# Antibody Fv mutations at the surface of a Streptomyces cyclase

The target was a cyclase from Streptomyces.

Target sequence: MYVLRVEHSVPEYEAWKRAFDGDPLGRGAVGVRAYRVMRPVGDPGRVLIDLDFDDREPAERMLIRLRELWSRLPAATPPPDGELTEVMETGRY

Starting Fv, numbered sequentially along each chain: VH: QVQLVQSGAEVKKPGSSVKVSCKASGYTFTDYAMHWVRQAPGQGLEWMGEIDPETGNADYNQRFKGRVTITADESTSTAYMELSSLRSEDTAVYYCARDLQLLLRTLAIWGQGTLVTVSS VL: DIVMTQTPLSLSVTPGQPASISCRSSQSLLFWYGFHLLHWYLQKPGQSPQLLIYEATYRASGVPDRFSGSGSGTDFTLKISRVEAEDVGVYYCMQTLNRPSTFGQGTKLEIK

Predicted structure:
């Protein structure tokens, strides 16, 4: 299992969430099987998103495309960041 | 040269199904999503759904509520749209269109269109 | 669904004069910081639609620079600085922020 981890600045969370919920990227079609939307405790201006994939190739394609898109953002904002990770272990207590 | 060539016009009776093909050439078929858009006579454009040919996953406009099925055959570089339980309101030109890039669903390249006429 | 409203629905222009088409969405089309998922298409008589402008402001490949897009949020404009005979047809705006993607009703441009 692979997790694409995305972080970016979100000045207005509710407006961002409405756009996110509209699914402009087509997350299911590109291979995302599940996601988590998180906000750092005490930092409401940021959002962390985990995107779960079964296979590496779709996740790599998505990250490449996101980086192409992010390269077109105005330089005046902190750029989004993304990292593809492989889940090595999952546990419960 | 990027090209999308669609199957020919069809005349169908209400209650039947139609399957329109869209053969792609001039690019790597699995690198771009394929979309289907229809246009009733004298009317505007209506997005029907899309498929990612690499994953085989499709996503649909819920207005069609399970009547539309979009598929792709990687070996022939051909996408298909099947619309079932046809009604007279489904008379339209059906277009396939390739996106500009996978994520943003900008419809850059369009097929020539396929007229489907539904009449009793 | 996001409703896209175009004005005017019909436009008659003397060759060489400017034209302007407005598109309003029922909610903001802002995606991330600065991207607007609003696109413009031209359908010439008897042809398939062709992409003119994507993401509100970027011209598609091969589109003459007399076409420009602008706007933000819910209000977008397509401008043609000098209308030519080959510009006749129906212009559509389209949003891709929410599923389903939706189009405006179209604006028919004619030469008078």
């Amino acid at each position: 299992m692979y997790v694409l981890r995305v972080e970016h600045s979100v000045p207005e969370y509710e407006a961002w969430k409405r756009a996110f919920d509209g699914d402009p990227l087509g997350r299911g079609a590109v291979g995302v099987r599940a996601y988590r939307v998180m906000r750092p405790v005490g930092d409401p201006g940021r959002v962390l998103i985990d995107l779960d994939f079964d296979d590496r190739e779709p996740a790599e394609r998505m990250l490449i495309r996101l980086r192409e898109l992010w390269s077109r953002l105005p330089a005046a904002t902190p750029p989004p960041d993304g990292e593809l990770t492989e889940v090595m272990e999952t546990g419960r207590y | 040269q990027v090209q999308l060539v669609q199957s020919g016009a069809e005349v169908k009776k209400p209650g039947s199904s139609v399957k329109v093909s869209c053969k792609a050439s001039g690019y790597t078929f699995t690198d771009y999503a394929m979309h289907w858009v229809r246009q009733a006579p004298g009317q505007g454009l209506e997005w029907m759904g899309e498929i990612d040919p690499e994953t085989g996953n499709a996503d649909y406009n819920q207005r069609f509520k399970g009547r539309v099925t979009i598929t792709a055959d990687e070996s022939t570089s051909t996408a298909y749209m099947e619309l079932s339980s046809l009604r007279s309101e489904d008379t339209a030109v059906y277009y396939c269109a390739r996106d500009l890039q996978l994520l943003l669903r900008t419809l850059a390249i369009w097929g020539q269109g396929t007229l489907v006429t539904v009449s009793s | 669904d996001i409703v896209m409203t175009q004005t005017p629905l019909s436009l008659s222009v003397t060759p060489g004069q400017p034209a302007s088409i407005s598109c309003r969405s029922s909610q903001s089309l802002l995606f991330w910081y600065g991207f607007h998922l609003l696109h413009w298409y031209l359908q010439k008589p008897g042809q398939s639609p062709q992409l003119l402008i994507y993401e509100a402001t970027y011209r598609a490949s091969g589109v003459p620079d007399r076409f420009s897009g602008s706007g933000s949020g819910t209000d977008f404009t397509l401008k043609i600085s000098r209308v030519e005979a080959e510009d006749v047809g129906v212009y559509y705006c389209m949003q891709t922020l929410n599923r389903p993607s939706t189009f405006g009703q179209g604006t028919k441009l004619e030469i008078k």

All structures and binding effects described here were predicted by computation, and none was measured.

## Round 1: L:W32L

For the L:W32L variant, predicted affinity fell relative to the starting design, the first incumbent. (L: and H: mark the binder's light and heavy chains; unprefixed residues are the target's.) In CDR-L1, the tryptophan had rested against H8, L66, L69 and W70. The smaller leucine may have covered this largely hydrophobic patch less well, but the variant could not be placed reliably.

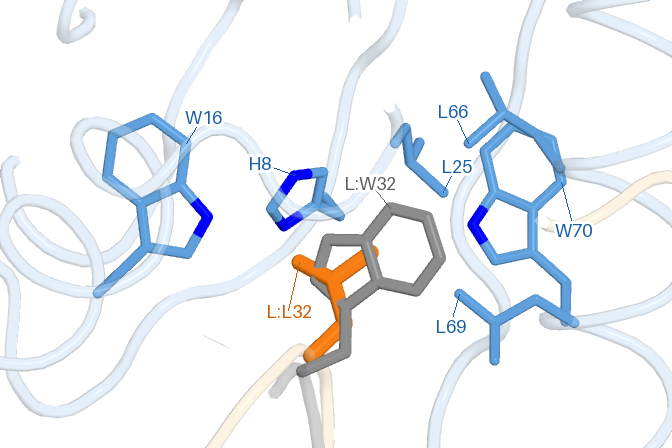
L:W32L beside H8, W16, L25, L66, L69 and W70, with the old side chain gray, the new one orange and target residues blue. These views use one predicted model apiece and draw its polar contacts as dashes; the description keeps to bonds found in a majority of the models.

## Round 2: H:E54D + H:L104Q

Introducing H:E54D + H:L104Q decreased predicted affinity. The CDR-H2 glutamate had lain against R61, near the like-charged E57, and the CDR-H3 leucine against L69. Shortening the acid or making the leucine site polar could have been responsible; the new pose was uncertain.

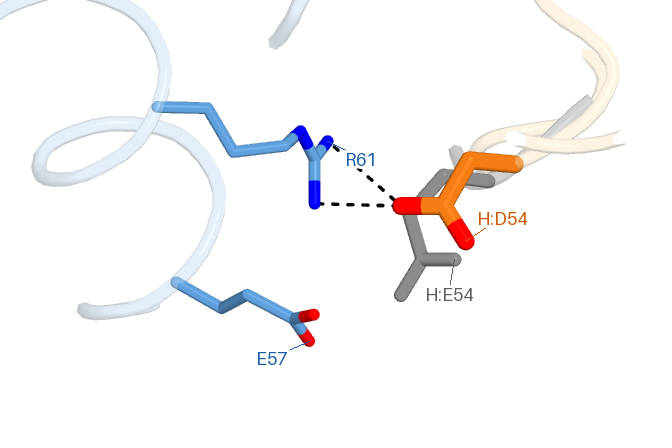
H:E54D near E57 and R61.

## Round 3: H:R105F + L:L97Y

Following H:R105F + L:L97Y, the Fv was expected to bind far less tightly. The CDR-H3 arginine had touched P24 and hydrogen-bonded to its backbone, while the CDR-L3 leucine met A19 and P24. No dependable pose emerged, but a phenylalanine side chain cannot donate that bond, and either ring might have crowded the site.

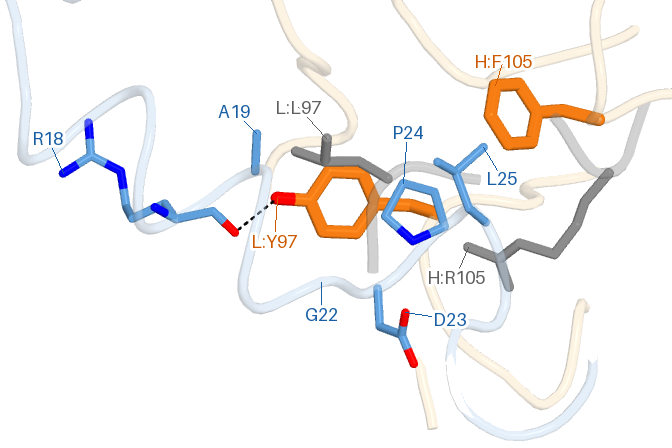
L:L97Y and H:R105F with R18, A19 and G22 through L25.

## Round 4: H:R105V + L:F31K

In the prediction, the H:R105V + L:F31K variant seemed to bind far less strongly than the incumbent. Valine removed the arginine's hydrogen-bonding group, and lysine put a charge where the CDR-L1 phenylalanine had covered nonpolar P24 and L25. With the pose unresolved, either explanation remained possible.

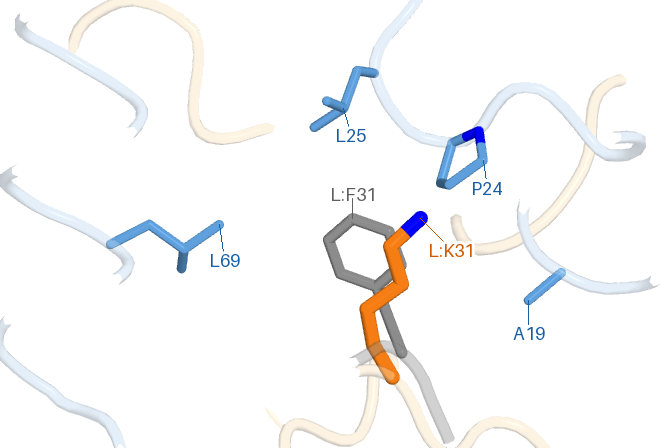
L:F31K, overlaid on the earlier pose, with A19, P24, L25 and L69.

## Round 5: L:G34Y

L:G34Y probably improved binding, by a large computed margin. This CDR-L1 glycine had made no steady contact, whereas tyrosine reached L73 and P74, plausibly burying more nonpolar surface. Next door, L:Y33 left T77 for V10 and a hydrogen bond to the E12 backbone. L:R99 also gained G26, while L:L37 lost P24. The variant became the incumbent.

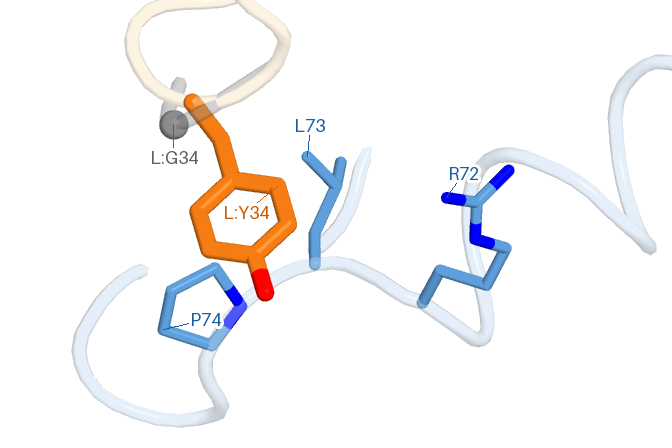
L:G34Y with R72, L73 and P74.

## Round 6: H:Q101L

For the H:Q101L variant, modelled affinity dropped below the incumbent's. The CDR-H3 glutamine had no steady partner, and leucine only grazed R72. L:L37 regained P24, but L:Y33 lost its bond to E12 and L:R99 lost G26, suggesting an indirect cost.

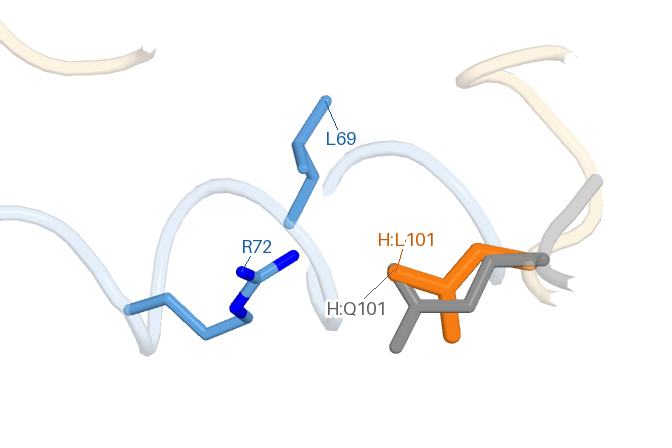
H:Q101L near L69 and R72.

## Round 7: H:L103D + L:Y58W

Introducing H:L103D + L:Y58W sharply decreased predicted affinity. The CDR-H3 leucine had nestled among L25, R65, L66 and L69; aspartate merely brushed R65. In CDR-L2, tryptophan gave up the tyrosine's faint contact with R72. A short acid facing a leucine-rich patch seemed the likelier cause, although neither mutation was tested alone.

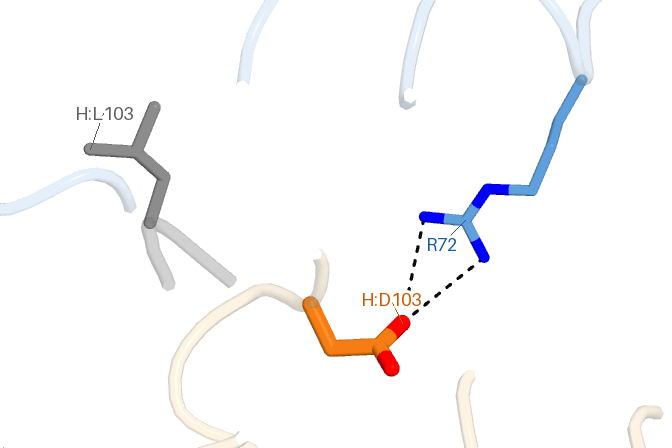
H:L103D with R72, the old binder overlaid on the new pose.

## Round 8: H:D31W + L:W32R

Following H:D31W + L:W32R, much weaker binding was expected. The CDR-H1 aspartate had only skimmed R61 and R65, whereas L:W32 had covered H8, L66, L69 and W70. Arginine may have suited that patch poorly, but without a reliable pose, the added bulk at H:31 could not be excluded as a cause.

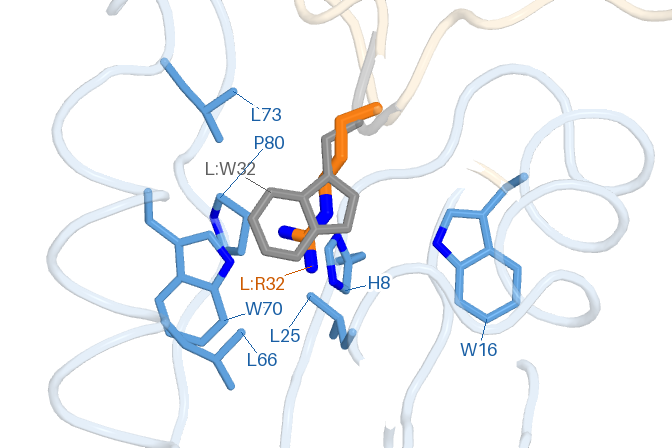
L:W32R, overlaid on the earlier pose, with H8, W16, L25, L66, W70, L73 and P80.

## Round 9: H:N57G + L:F35L

As modelled, the H:N57G + L:F35L variant appeared to bind far less strongly than the incumbent. In CDR-H2, glycine lost the asparagine's hydrogen bond to the G28 backbone and most of its contact with A29. In CDR-L1, leucine kept L69 and L73 but lost R72. L:F31 also left L25 and L:Y33 left V10, hinting that the loop had loosened.

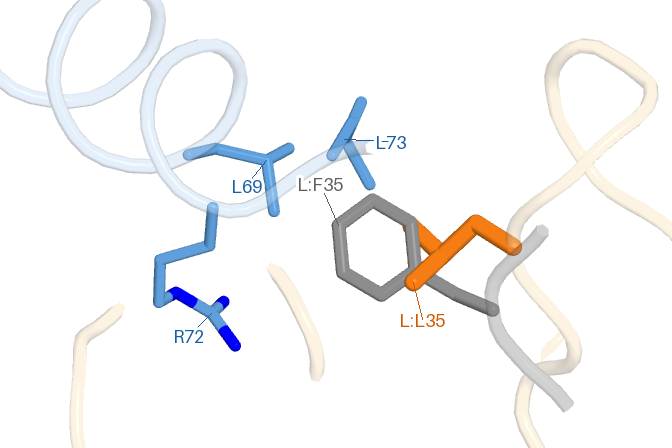
L:F35L with L69, R72 and L73.

## Round 10: L:W32L + L:S101A

L:W32L + L:S101A probably improved binding, according to the prediction, and both were carried forward. Leucine retained only L69 from the tryptophan's patch, neither residue at L:101 in CDR-L3 made steady contact, and L:R99 lost G26. These contacts did not explain the gain. Since L:W32L had fared worse in round 1, its effect may have depended on L:Y34, or L:S101A may have compensated.

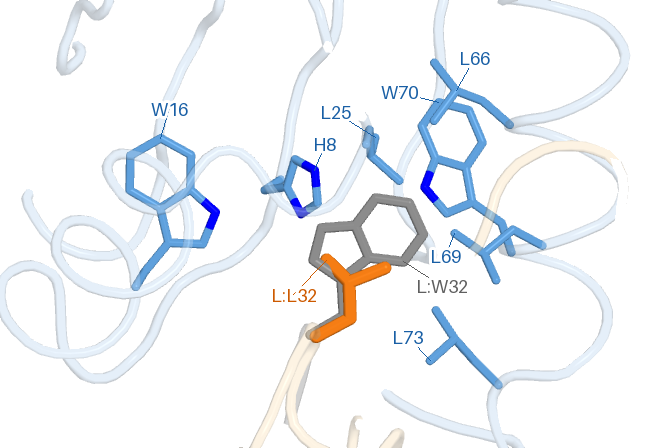
L:W32L with H8, W16, L25, L66, L69, W70 and L73.

## Round 11: H:T30D + H:D59N

For the H:T30D + H:D59N variant, computed affinity fell relative to the incumbent. In CDR-H1, a backbone hydrogen bond from H:T30 to R61 gave way to a marginal contact. In CDR-H2, asparagine removed a like charge near D23 but scarcely reached G26 and A29, and L:R99 shifted its packing from D23 to G26. Any electrostatic relief was apparently outweighed.

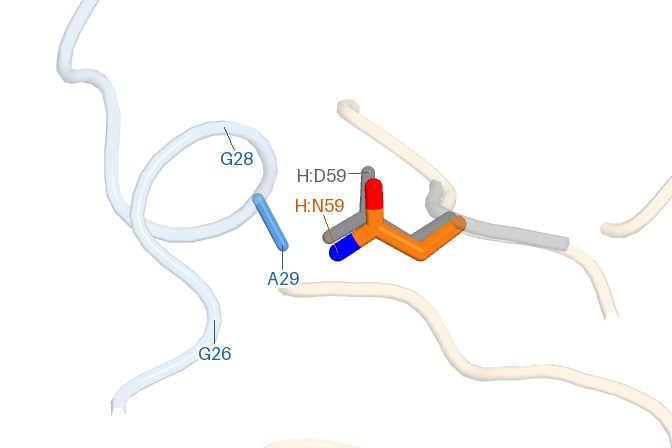
H:D59N near G26, G28 and A29.

## Round 12: H:N57L + H:L103R

Introducing H:N57L + H:L103R left predicted affinity about unchanged, and the incumbent stayed. H:L57 kept A29 without the bond to G28, while H:R103 exchanged L25, R65 and L66 for V30. L:F31 replaced H:L104 against L69, and hydrogen bonds from H:Q101 to R72 and L:R99 to D23 disappeared. The new packing may have offset these losses.

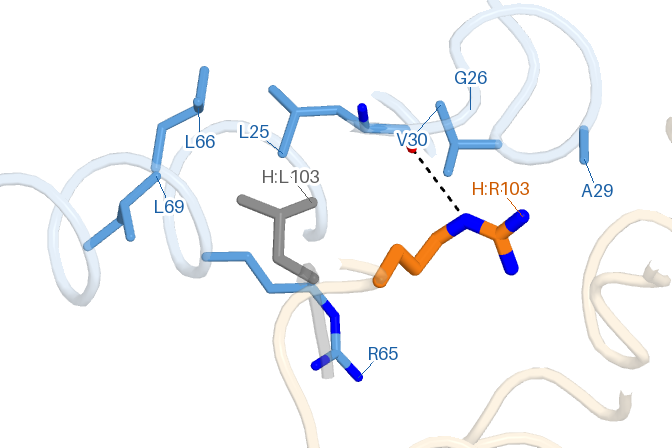
H:L103R with L25, G26, A29, V30, R65, L66 and L69.

## Round 13: H:A58T

Following H:A58T, the Fv was predicted to bind less tightly. Neither residue at this CDR-H2 position steadily touched the target, but H:T55 lost V30. The branched threonine may have nudged the loop.

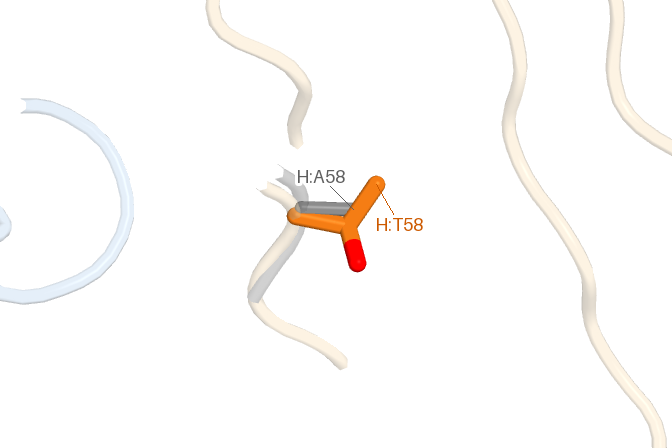
H:A58T, with no target residue near enough to draw.

## Round 14: H:R105P + L:Y33G

The H:R105P + L:Y33G variant seemed, by computation, to bind about as strongly as the incumbent, and was not kept. Proline settled against P24, which arginine by then only grazed, while glycine surrendered the tyrosine's contacts with V10 and P11. L:R99 traded its D23 salt bridge for G26 contact and a hydrogen bond to the P24 backbone. Gains and losses plausibly cancelled.

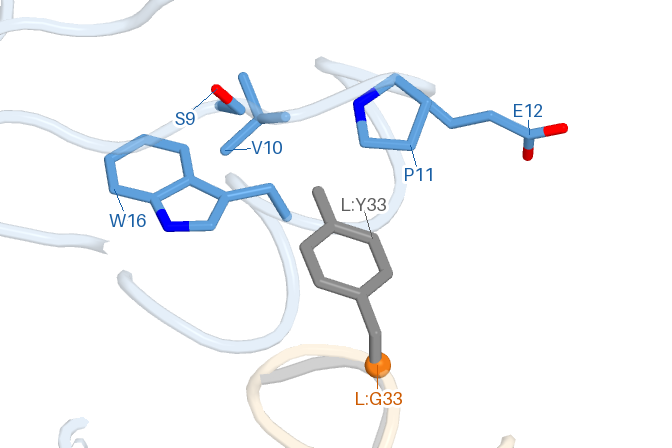
L:Y33G with S9 through E12 and W16.

## Round 15: H:L102P

H:L102P probably made little difference to modelled binding, so the incumbent remained. Both leucine and proline lay against R65, suggesting that either nonpolar shape served at this CDR-H3 position.

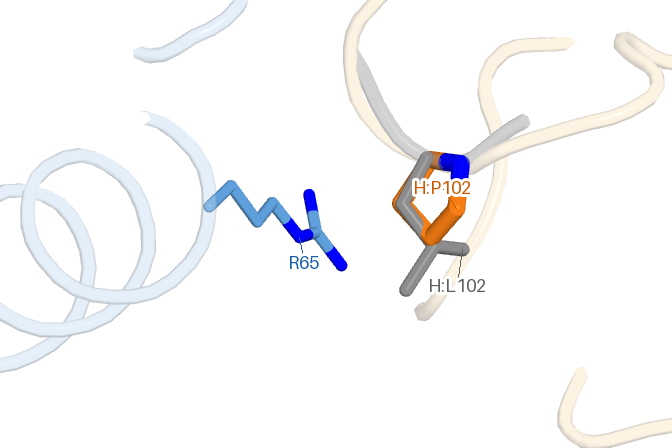
H:L102P beside R65.

## Round 16: L:Y58K + L:N98S

For the L:Y58K + L:N98S variant, predicted affinity rose, and both mutations were kept. Lysine placed a like charge near R72, serine in CDR-L3 loosened contact with G22, and L:L97 lost P24. None of this explained the gain, though a new backbone hydrogen bond from H:L102 to R65 may have contributed.

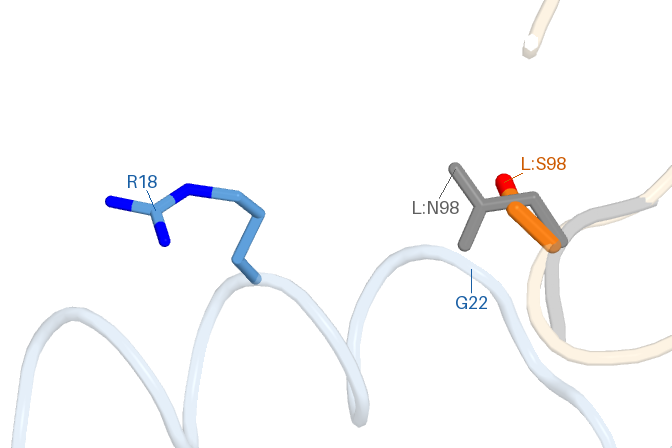
L:N98S near R18 and G22.

## The final design: L:W32L + L:G34Y + L:Y58K + L:N98S + L:S101A

The round 16 variant was the best overall, with a confidently modelled interface and far better predicted binding than the start.

Final sequence: VH: QVQLVQSGAEVKKPGSSVKVSCKASGYTFTDYAMHWVRQAPGQGLEWMGEIDPETGNADYNQRFKGRVTITADESTSTAYMELSSLRSEDTAVYYCARDLQLLLRTLAIWGQGTLVTVSS VL: DIVMTQTPLSLSVTPGQPASISCRSSQSLLFLYYFHLLHWYLQKPGQSPQLLIYEATKRASGVPDRFSGSGSGTDFTLKISRVEAEDVGVYYCMQTLSRPATFGQGTKLEIK

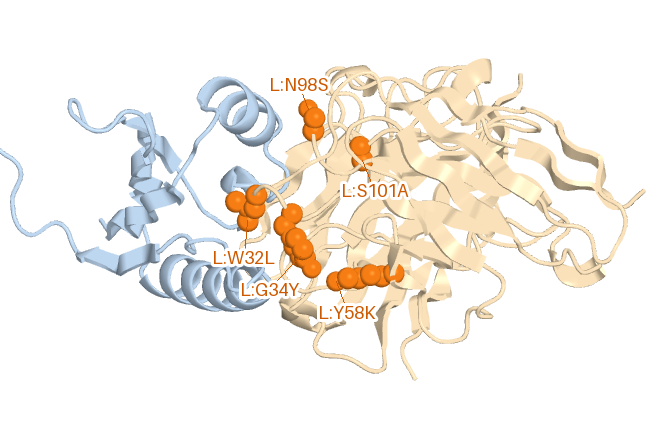
The final complex, with the target pale blue, the binder pale orange and the mutated side chains as orange spheres.

## What the target favored

The predictions favored hydrophobic coverage of P24, L25 and the stretch from L66 to P74. Tyrosine at L:34, against L73 and P74, was the only gain traced to a single mutation. Phenylalanines at L:31 and L:35 and leucines at L:32, H:103 and H:104 supplied the neighboring packing, with L:L97 on A19.

Around this core, the favored design paired acids with target arginines, H:D52 with R61 and L:E55 with R72. It also hydrogen-bonded to the target's backbone through H:T55, H:N57, H:R105 and L:R99. Proline was tolerated at H:102, as were the pairs H:N57L + H:L103R and H:R105P + L:Y33G.

The predictions disfavored variants carrying aspartate at H:103, glutamine at H:104, a positive charge at L:31 or L:32, new rings at both H:105 and L:97, or smaller residues at both H:57 and L:35, although all of that evidence came from paired mutations. H:Q101L and H:A58T were each unfavorable alone, so a position without steady contact was not necessarily free to change.